# A nanobody against a Vibrio DUF2787 protein

The target is a DUF2787 domain-containing protein from Vibrio, possibly just one domain of it. Every structure here and every gain or loss in binding comes from computation, with no measurement to confirm it.

Target sequence: MKMIFTTEKLLLPVTTDLQGKLEQIANQHDLPTASTRALTYNFRDASYSAEDGGWHPVEIRIEQHQERWHFSYITDFSYVGYPYPELVKEVDFDFANGEAAFLYMPPQPISDTNVIDFYQMWELNFMTYLHMDVYDEITITID

Starting nanobody: DVQLVESGGGLVQPGGSLRLSCAASESIFSNNFMAWYRQGPGEQRELVAVISNRGNTWYADSVKGRFTISRDNAKNMVYLLMSNLRPEDTAVYYCNRLMGGPWGQGTQVTVSS

Modelled complex:
Amino acid sequence: MKMIFTTEKLLLPVTTDLQGKLEQIANQHDLPTASTRALTYNFRDASYSAEDGGWHPVEIRIEQHQERWHFSYITDFSYVGYPYPELVKEVDFDFANGEAAFLYMPPQPISDTNVIDFYQMWELNFMTYLHMDVYDEITITID
Amino acid sequence: DVQLVESGGGLVQPGGSLRLSCAASESIFSNNFMAWYRQGPGEQRELVAVISNRGNTWYADSVKGRFTISRDNAKNMVYLLMSNLRPEDTAVYYCNRLMGGPWGQGTQVTVSS
């Protein structure tokens, strides 16, 4: 399937490389089709644990409006807590509400320059991990 | 065997300087973005600085202009040069690859008169 991403209302500089990778993955998953309104990508290292480490899970949600795809959120998770670690949102880029949240901190405007600069480092790092094939479980939820 | 060893912490007066070091295994270090985090008393771990595999850097607002992250790819080492230290910089400092684990023991930095 060909996916056309909107450039309007995009508060973070999401690269065409990431957009193209999401399209590639969607095509590899042989998605049921025509009326798809939203895709939620979940990237996992199945061996990631609080004890042994590994790569943090990532979840990306995109939604289709008027035949154009829009980012809803990009979220990075980590295990926190002792003695009973739980998987929680560590970094959340919320495009729908224009907010970014870092673990245990109040939300910040996504338009904050330092948030934008961090996003660019985060995305480049995520794309590097995708290239390295560190995520051995990639799933897509359709709704 | 995955290992991260932070060192160089200590007690320092406000306005002082410290240089932290991180020895990382090749599996954690090679081609990865590396970062320093810190966790203050009763606080959660926060990201302080990032350095890409090509040497580009990012800093949290709280340390920008005072801290410098660097790396030595030949030695699998990451460094954090901390200048003009303040009491609020008191924390255990950890290094790691960006958005990954596991964690080392960290190194304690205490800024007190």

Residues are numbered sequentially along each chain, not by an antibody scheme.

The starting design lies across a helical face of the target. Binder Phe33, in CDR1, rests on target Met121, Leu124 and Asn125. Binder Trp58, in CDR2, covers target Asn114, Asp117, Phe118 and Met121, while framework residues Asp61 and Lys64 hydrogen-bond to that same asparagine. CDR3 reaches from the helical face to the target loop spanning Gly53 to His56.

Each candidate is compared with the template, meaning the best design so far.

## CDR3 and the target loop

Q: What happens when CDR3 receives Gly101Pro and Pro102Tyr?

A: The candidate comes out far behind in the prediction. Binder Gly101 has a backbone hydrogen bond with target Gly54, and binder Pro102 leans on target Gly53. The candidate cannot be placed reliably, so its contacts are unknown. Proline lacks a backbone NH and restricts the chain's shape, which may disrupt this pairing.

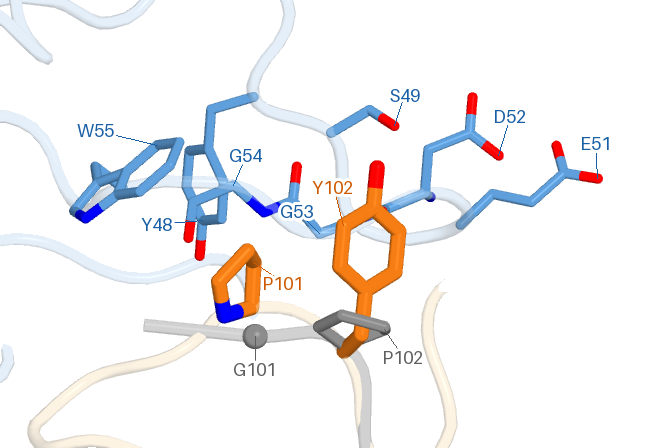
Gly101Pro and Pro102Tyr overlaid on the earlier pose near target Gly53, Gly54 and Trp55, with old side chains gray, new ones orange and target residues blue. Each close-up shows one of several predicted models, with close polar atoms joined by dashes; the text counts only contacts that most of the models share.

Q: How about Tyr59Ile in CDR2 with Gly100Tyr in CDR3?

A: This pair is predicted to improve binding, and becomes the template. Where glycine only grazed the loop, binder Tyr100 lies against target Gly54 and Trp55, and binder Arg97 gives up its contact with that tryptophan. Binder Gly101 adds a backbone hydrogen bond to target His56, while position 59 loses one to target Asn114. An aromatic ring suits the loop's flat surfaces and is the likelier source of the gain.

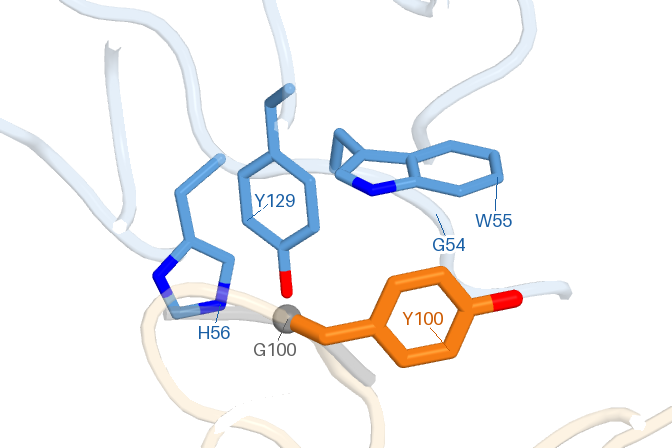
Gly100Tyr beside target Gly54, Trp55, His56 and Tyr129.

Q: What do Tyr100Asp and Pro102Thr do to this loop contact?

A: The result is inferior by the score. Binder Asp100 still meets target Trp55 but no longer covers Gly54. Binder Thr102 trades proline's packing on target Gly53 for a hydrogen bond to the Gly54 backbone, and binder Gly101 loses its bond to target His56. Small polar groups seem a poor substitute for the two rings.

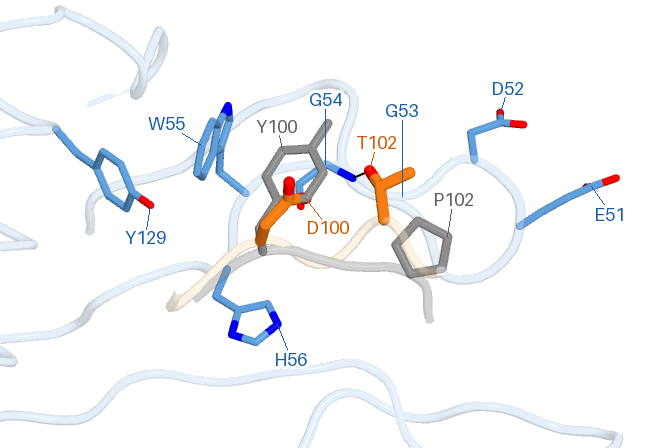
Tyr100Asp and Pro102Thr near target Gly53, Gly54 and Trp55.

## The helical face and its surroundings

Q: How does Phe33Met in CDR1 fare alongside Gly101Pro?

A: It falls far behind in the prediction, with no dependable pose. The edits replace the ring lying on target Met121, Leu124 and Asn125, and the glycine bonded to target Gly54 and His56. Either could be responsible, though both candidates with Pro101 have lost their pose.

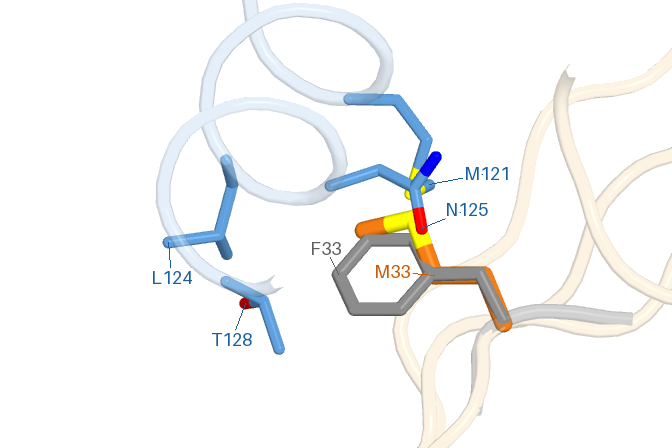
Phe33Met overlaid on the earlier pose at target Met121, Leu124, Asn125 and Thr128.

Q: Suppose the edits are Trp58Tyr and Leu98Phe?

A: Together they are predicted to impair binding. Binder Phe98 extends leucine's contact with target Asn125 to Phe118 and Trp122. Binder Tyr58 sits on target Asp117, Phe118 and Met121, but loses tryptophan's contact with target Phe102 and its hydrogen bonds to Asn114. That loss may outweigh the added packing.

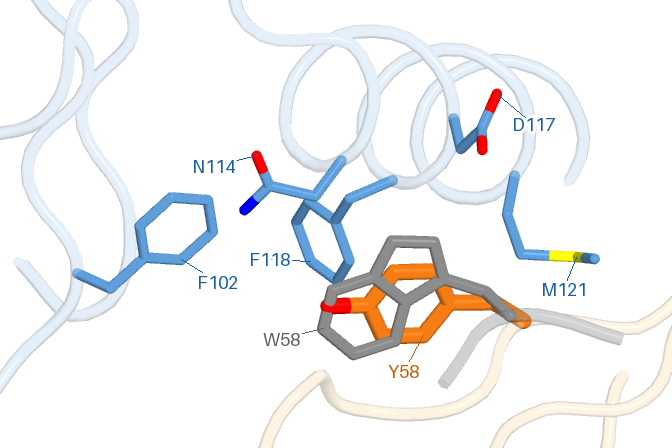
Trp58Tyr among target Phe102, Asn114, Asp117, Phe118 and Met121.

Q: What follows from Phe33Leu with Ile59Trp?

A: The candidate is far inferior by the score, and its placement is uncertain. Leucine is hydrophobic but lacks the flat face that binder Phe33 presents to the target helix. Tryptophan also adds bulk where binder Ile59 only brushes target Asn114. The two effects cannot be separated.

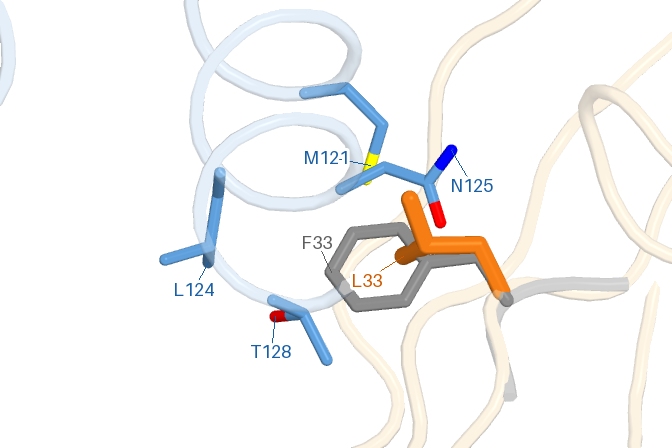
Leu replacing Phe33, overlaid on the earlier pose by target Met121, Leu124, Asn125 and Thr128.

Q: And Asn56Leu in CDR2 with Leu98Val in CDR3?

A: The prediction puts them far behind, without a trustworthy pose. Binder Asn56 hardly reaches target Met121, whereas binder Leu98 rests on target Asn125 and hydrogen-bonds through its backbone to Asn125 and Tyr129. Valine is shorter and branches next to the backbone, so it might disturb both roles.

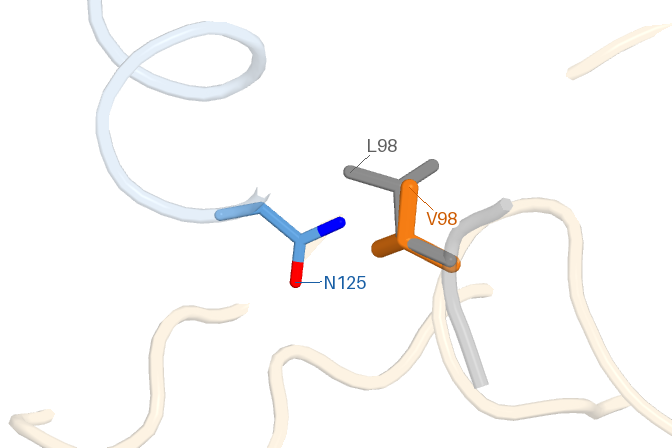
Leu98Val overlaid on the earlier pose next to target Asn125.

Q: Where do Phe33Gly and Ile59Tyr leave the design?

A: They are predicted to impair binding severely. Binder Gly33 makes a backbone hydrogen bond to target Asn125, but the ring's packing on the helix is gone. Binder Tyr59 finds no stable contact, and binder Asp61 leaves target Asn114. Since the starting design already accommodates Tyr59, the missing phenylalanine is the stronger suspect.

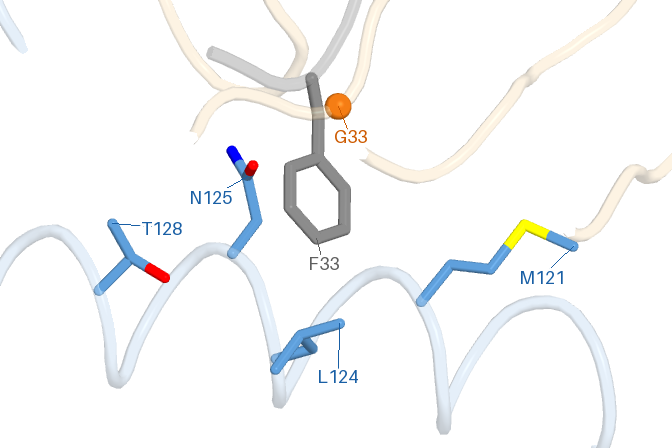
Phe33Gly facing target Met121, Leu124, Asn125 and Thr128.

Q: What about the neighbouring CDR3 edits Leu98Ile and Met99Gln?

A: This candidate is far inferior by the score and yields no reliable pose. In the template, binder Met99 pairs its backbone with target His56 and lays its side chain on target Asp76 and Trp122. Glutamine makes that side chain polar, while isoleucine at binder 98 branches early, like valine. Either might unsettle this stretch of CDR3.

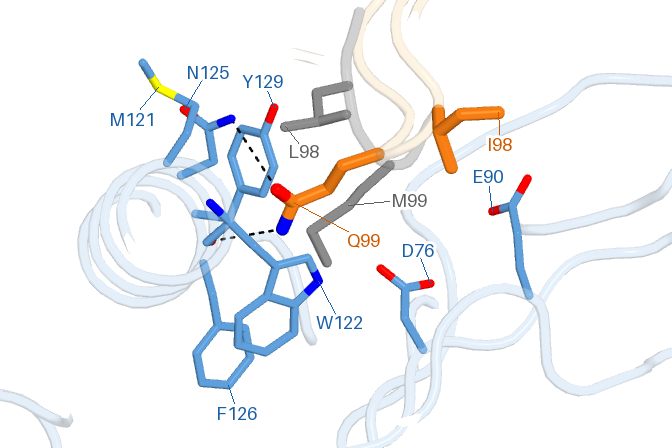
Leu98Ile and Met99Gln near target Asp76, Trp122, Asn125 and Tyr129.

Q: How does the design respond to Trp58Asn and Tyr100Gly?

A: It comes out far behind in the prediction, with no convincing placement. One ring is removed from around target Asn114 and Phe118, another from target Gly54 and Trp55. The starting design holds a pose with Gly100, so suspicion falls mainly on asparagine, which cannot cover what binder Trp58 does.

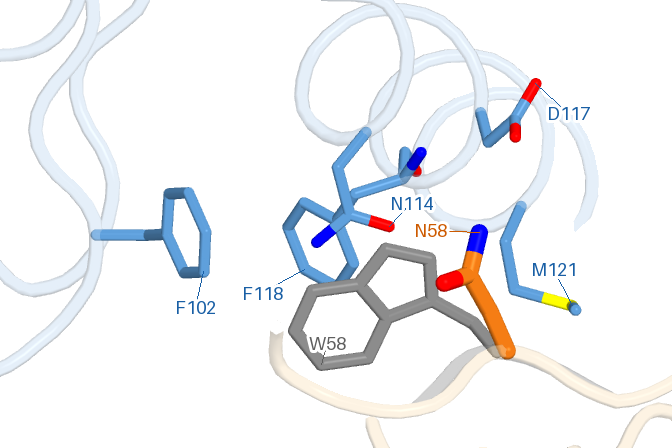
Trp58Asn overlaid on the earlier pose at target Phe102, Asn114, Asp117, Phe118 and Met121.

## Where the loop meets the helix

Q: What if Tyr100Gly is paired with Gly101Asp?

A: The pair is inferior by the score. Binder Asp101 keeps the backbone pairing with target Gly54 and hydrogen-bonds to target Tyr48 and His56. However, binder Gly100 scarcely reaches the loop, and binder Pro102 leaves target Gly53. Binder Arg97 returns to target Trp55, but the gains apparently do not make up for the tyrosine.

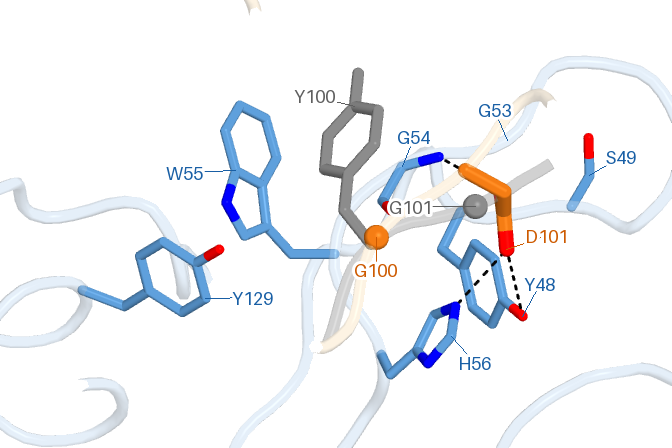
Tyr100Gly and Gly101Asp by target Tyr48, Gly54, Trp55 and His56.

Q: How do Arg54Gly in CDR2 and Leu98Phe compare with the template?

A: They come out ahead in the prediction, and both are carried forward. Binder Phe98 spreads over target Phe118, Met121, Trp122 and Asn125, keeping the backbone bond to Tyr129 though not the one to Asn125. A larger ring plausibly fills this mostly hydrophobic patch better, and this time binder Trp58 remains. Binder position 54 has no lasting target contact either way, so contacts cannot tell us its contribution.

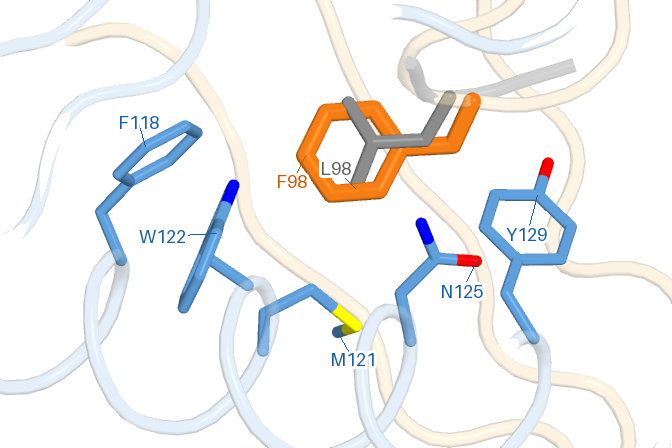
Leu98Phe against target Phe118, Met121, Trp122, Asn125 and Tyr129.

Q: What comes of Asn32Tyr in CDR1 with Gly101Asp?

A: The candidate is superior by the score and takes over as the template. Binder Tyr32 packs against target Tyr129 and Met132, which asparagine only skimmed, and binder Phe33 now also reaches target Thr128. Binder Asp101 again hydrogen-bonds to target Tyr48 and His56, now with Tyr100 beside it. Carboxylates readily accept bonds from tyrosine and histidine, so both edits may contribute.

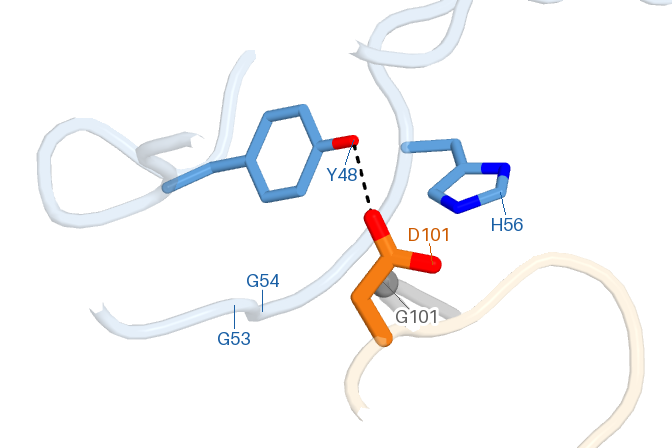
Gly101Asp among target Tyr48, Gly53, Gly54 and His56.

Q: What is the effect of Met99Ser with Asp101Lys?

A: These edits are predicted to impair binding. Both positions keep their backbone pairing with the target loop. Binder Ser99 hydrogen-bonds to target Asp76 but gives up methionine's packing on Asp76 and Glu90. Binder Lys101, whose amine is a donor, loses the bonds to target Tyr48 and His56. The side chains appear to matter beyond the backbone pairing.

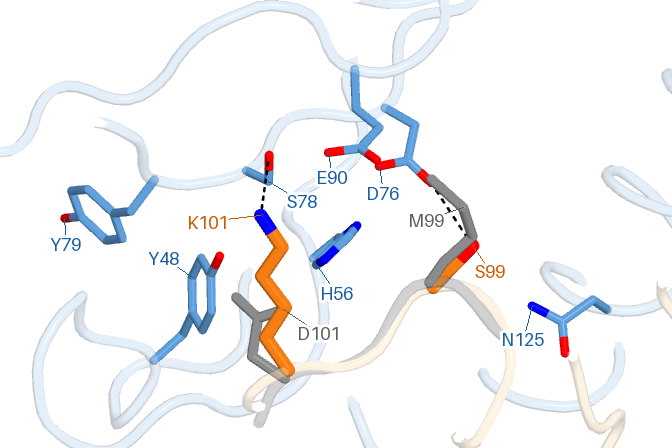
Met99Ser and Asp101Lys near target Tyr48, His56, Asp76 and Glu90.

Q: Now consider Ser52Asn in CDR2 with Tyr100Gly: what changes?

A: The design drops behind in the prediction. Binder Asn52 sits more firmly on target Met121 than serine does. But the tyrosine's packing on target Gly54 and Trp55 disappears, as does binder Met99's backbone bond with target His56. Binder Tyr32 and Arg97 move onto target Trp55, seemingly without compensating.

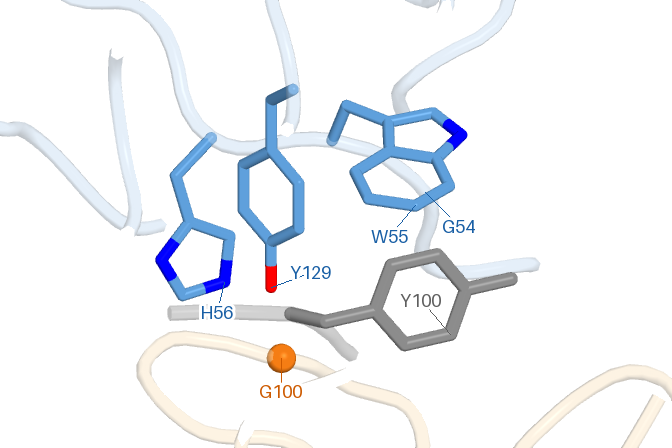
Tyr100Gly beside target Gly54, Trp55, His56 and Tyr129.

Q: What do Phe33Met and Phe98Ala do together?

A: They are predicted to impair binding greatly. Binder Met33 still touches target Met121 and Asn125, but not Leu124 or Thr128. Binder Ala98 retains only the backbone bond to target Tyr129, losing the packing on Phe118, Met121 and Asn125. Removing both rings probably leaves the helix too thinly covered.

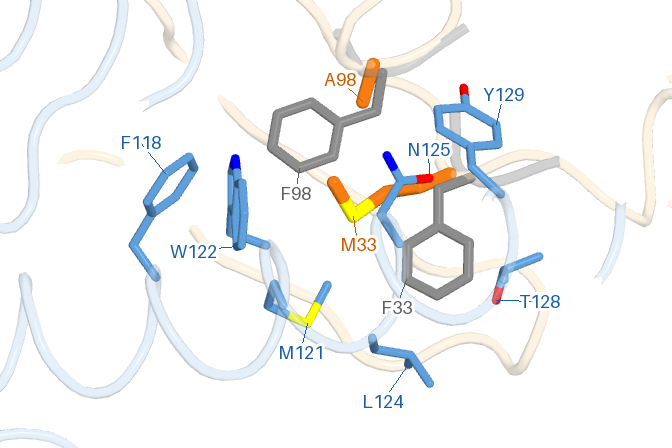
Phe33Met and Phe98Ala facing target Phe118, Met121, Leu124, Asn125 and Thr128.

## The whole interface

The best design carries Asn32Tyr, Arg54Gly, Tyr59Ile, Leu98Phe, Gly100Tyr and Gly101Asp. It comes out far ahead of the start in the prediction, with a confidently modelled interface.

Final nanobody: DVQLVESGGGLVQPGGSLRLSCAASESIFSNYFMAWYRQGPGEQRELVAVISNGGNTWIADSVKGRFTISRDNAKNMVYLLMSNLRPEDTAVYYCNRFMYDPWGQGTQVTVSS

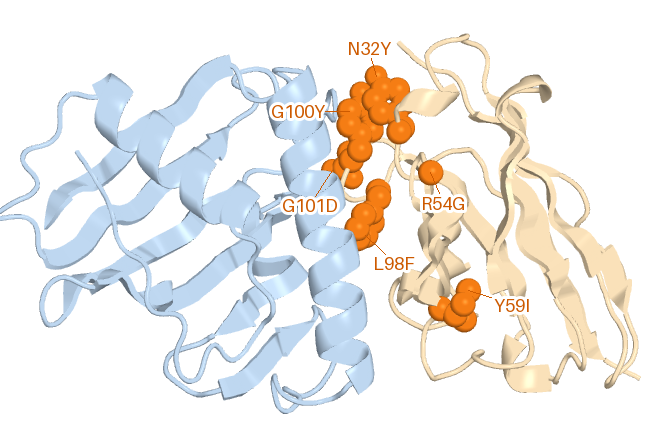
The final complex, with the target pale blue, the binder pale orange and side chains that differ from the start as orange spheres.

Because the edits come in pairs, each position's preference is an inference. On the helical face, the predictions favor aromatic binder residues: Phe33 and Phe98 around target Met121 and Asn125, Tyr32 on target Tyr129 and Met132, and Trp58 over target Phe118, hydrogen-bonded to Asn114.

Along the target loop, they favor a CDR3 whose backbone pairs with target Gly54 and His56. It carries a long nonpolar Met99, an aromatic Tyr100 against target Trp55, and a hydrogen-bond acceptor, Asp101, facing target Tyr48 and His56.

They disfavor shrinking the binder's rings at 33, 58, 98 or 100, early-branching side chains at 98, polar replacements at 99, and proline or lysine at 101. New hydrogen bonds look most useful when the neighbouring aromatic packing stays in place.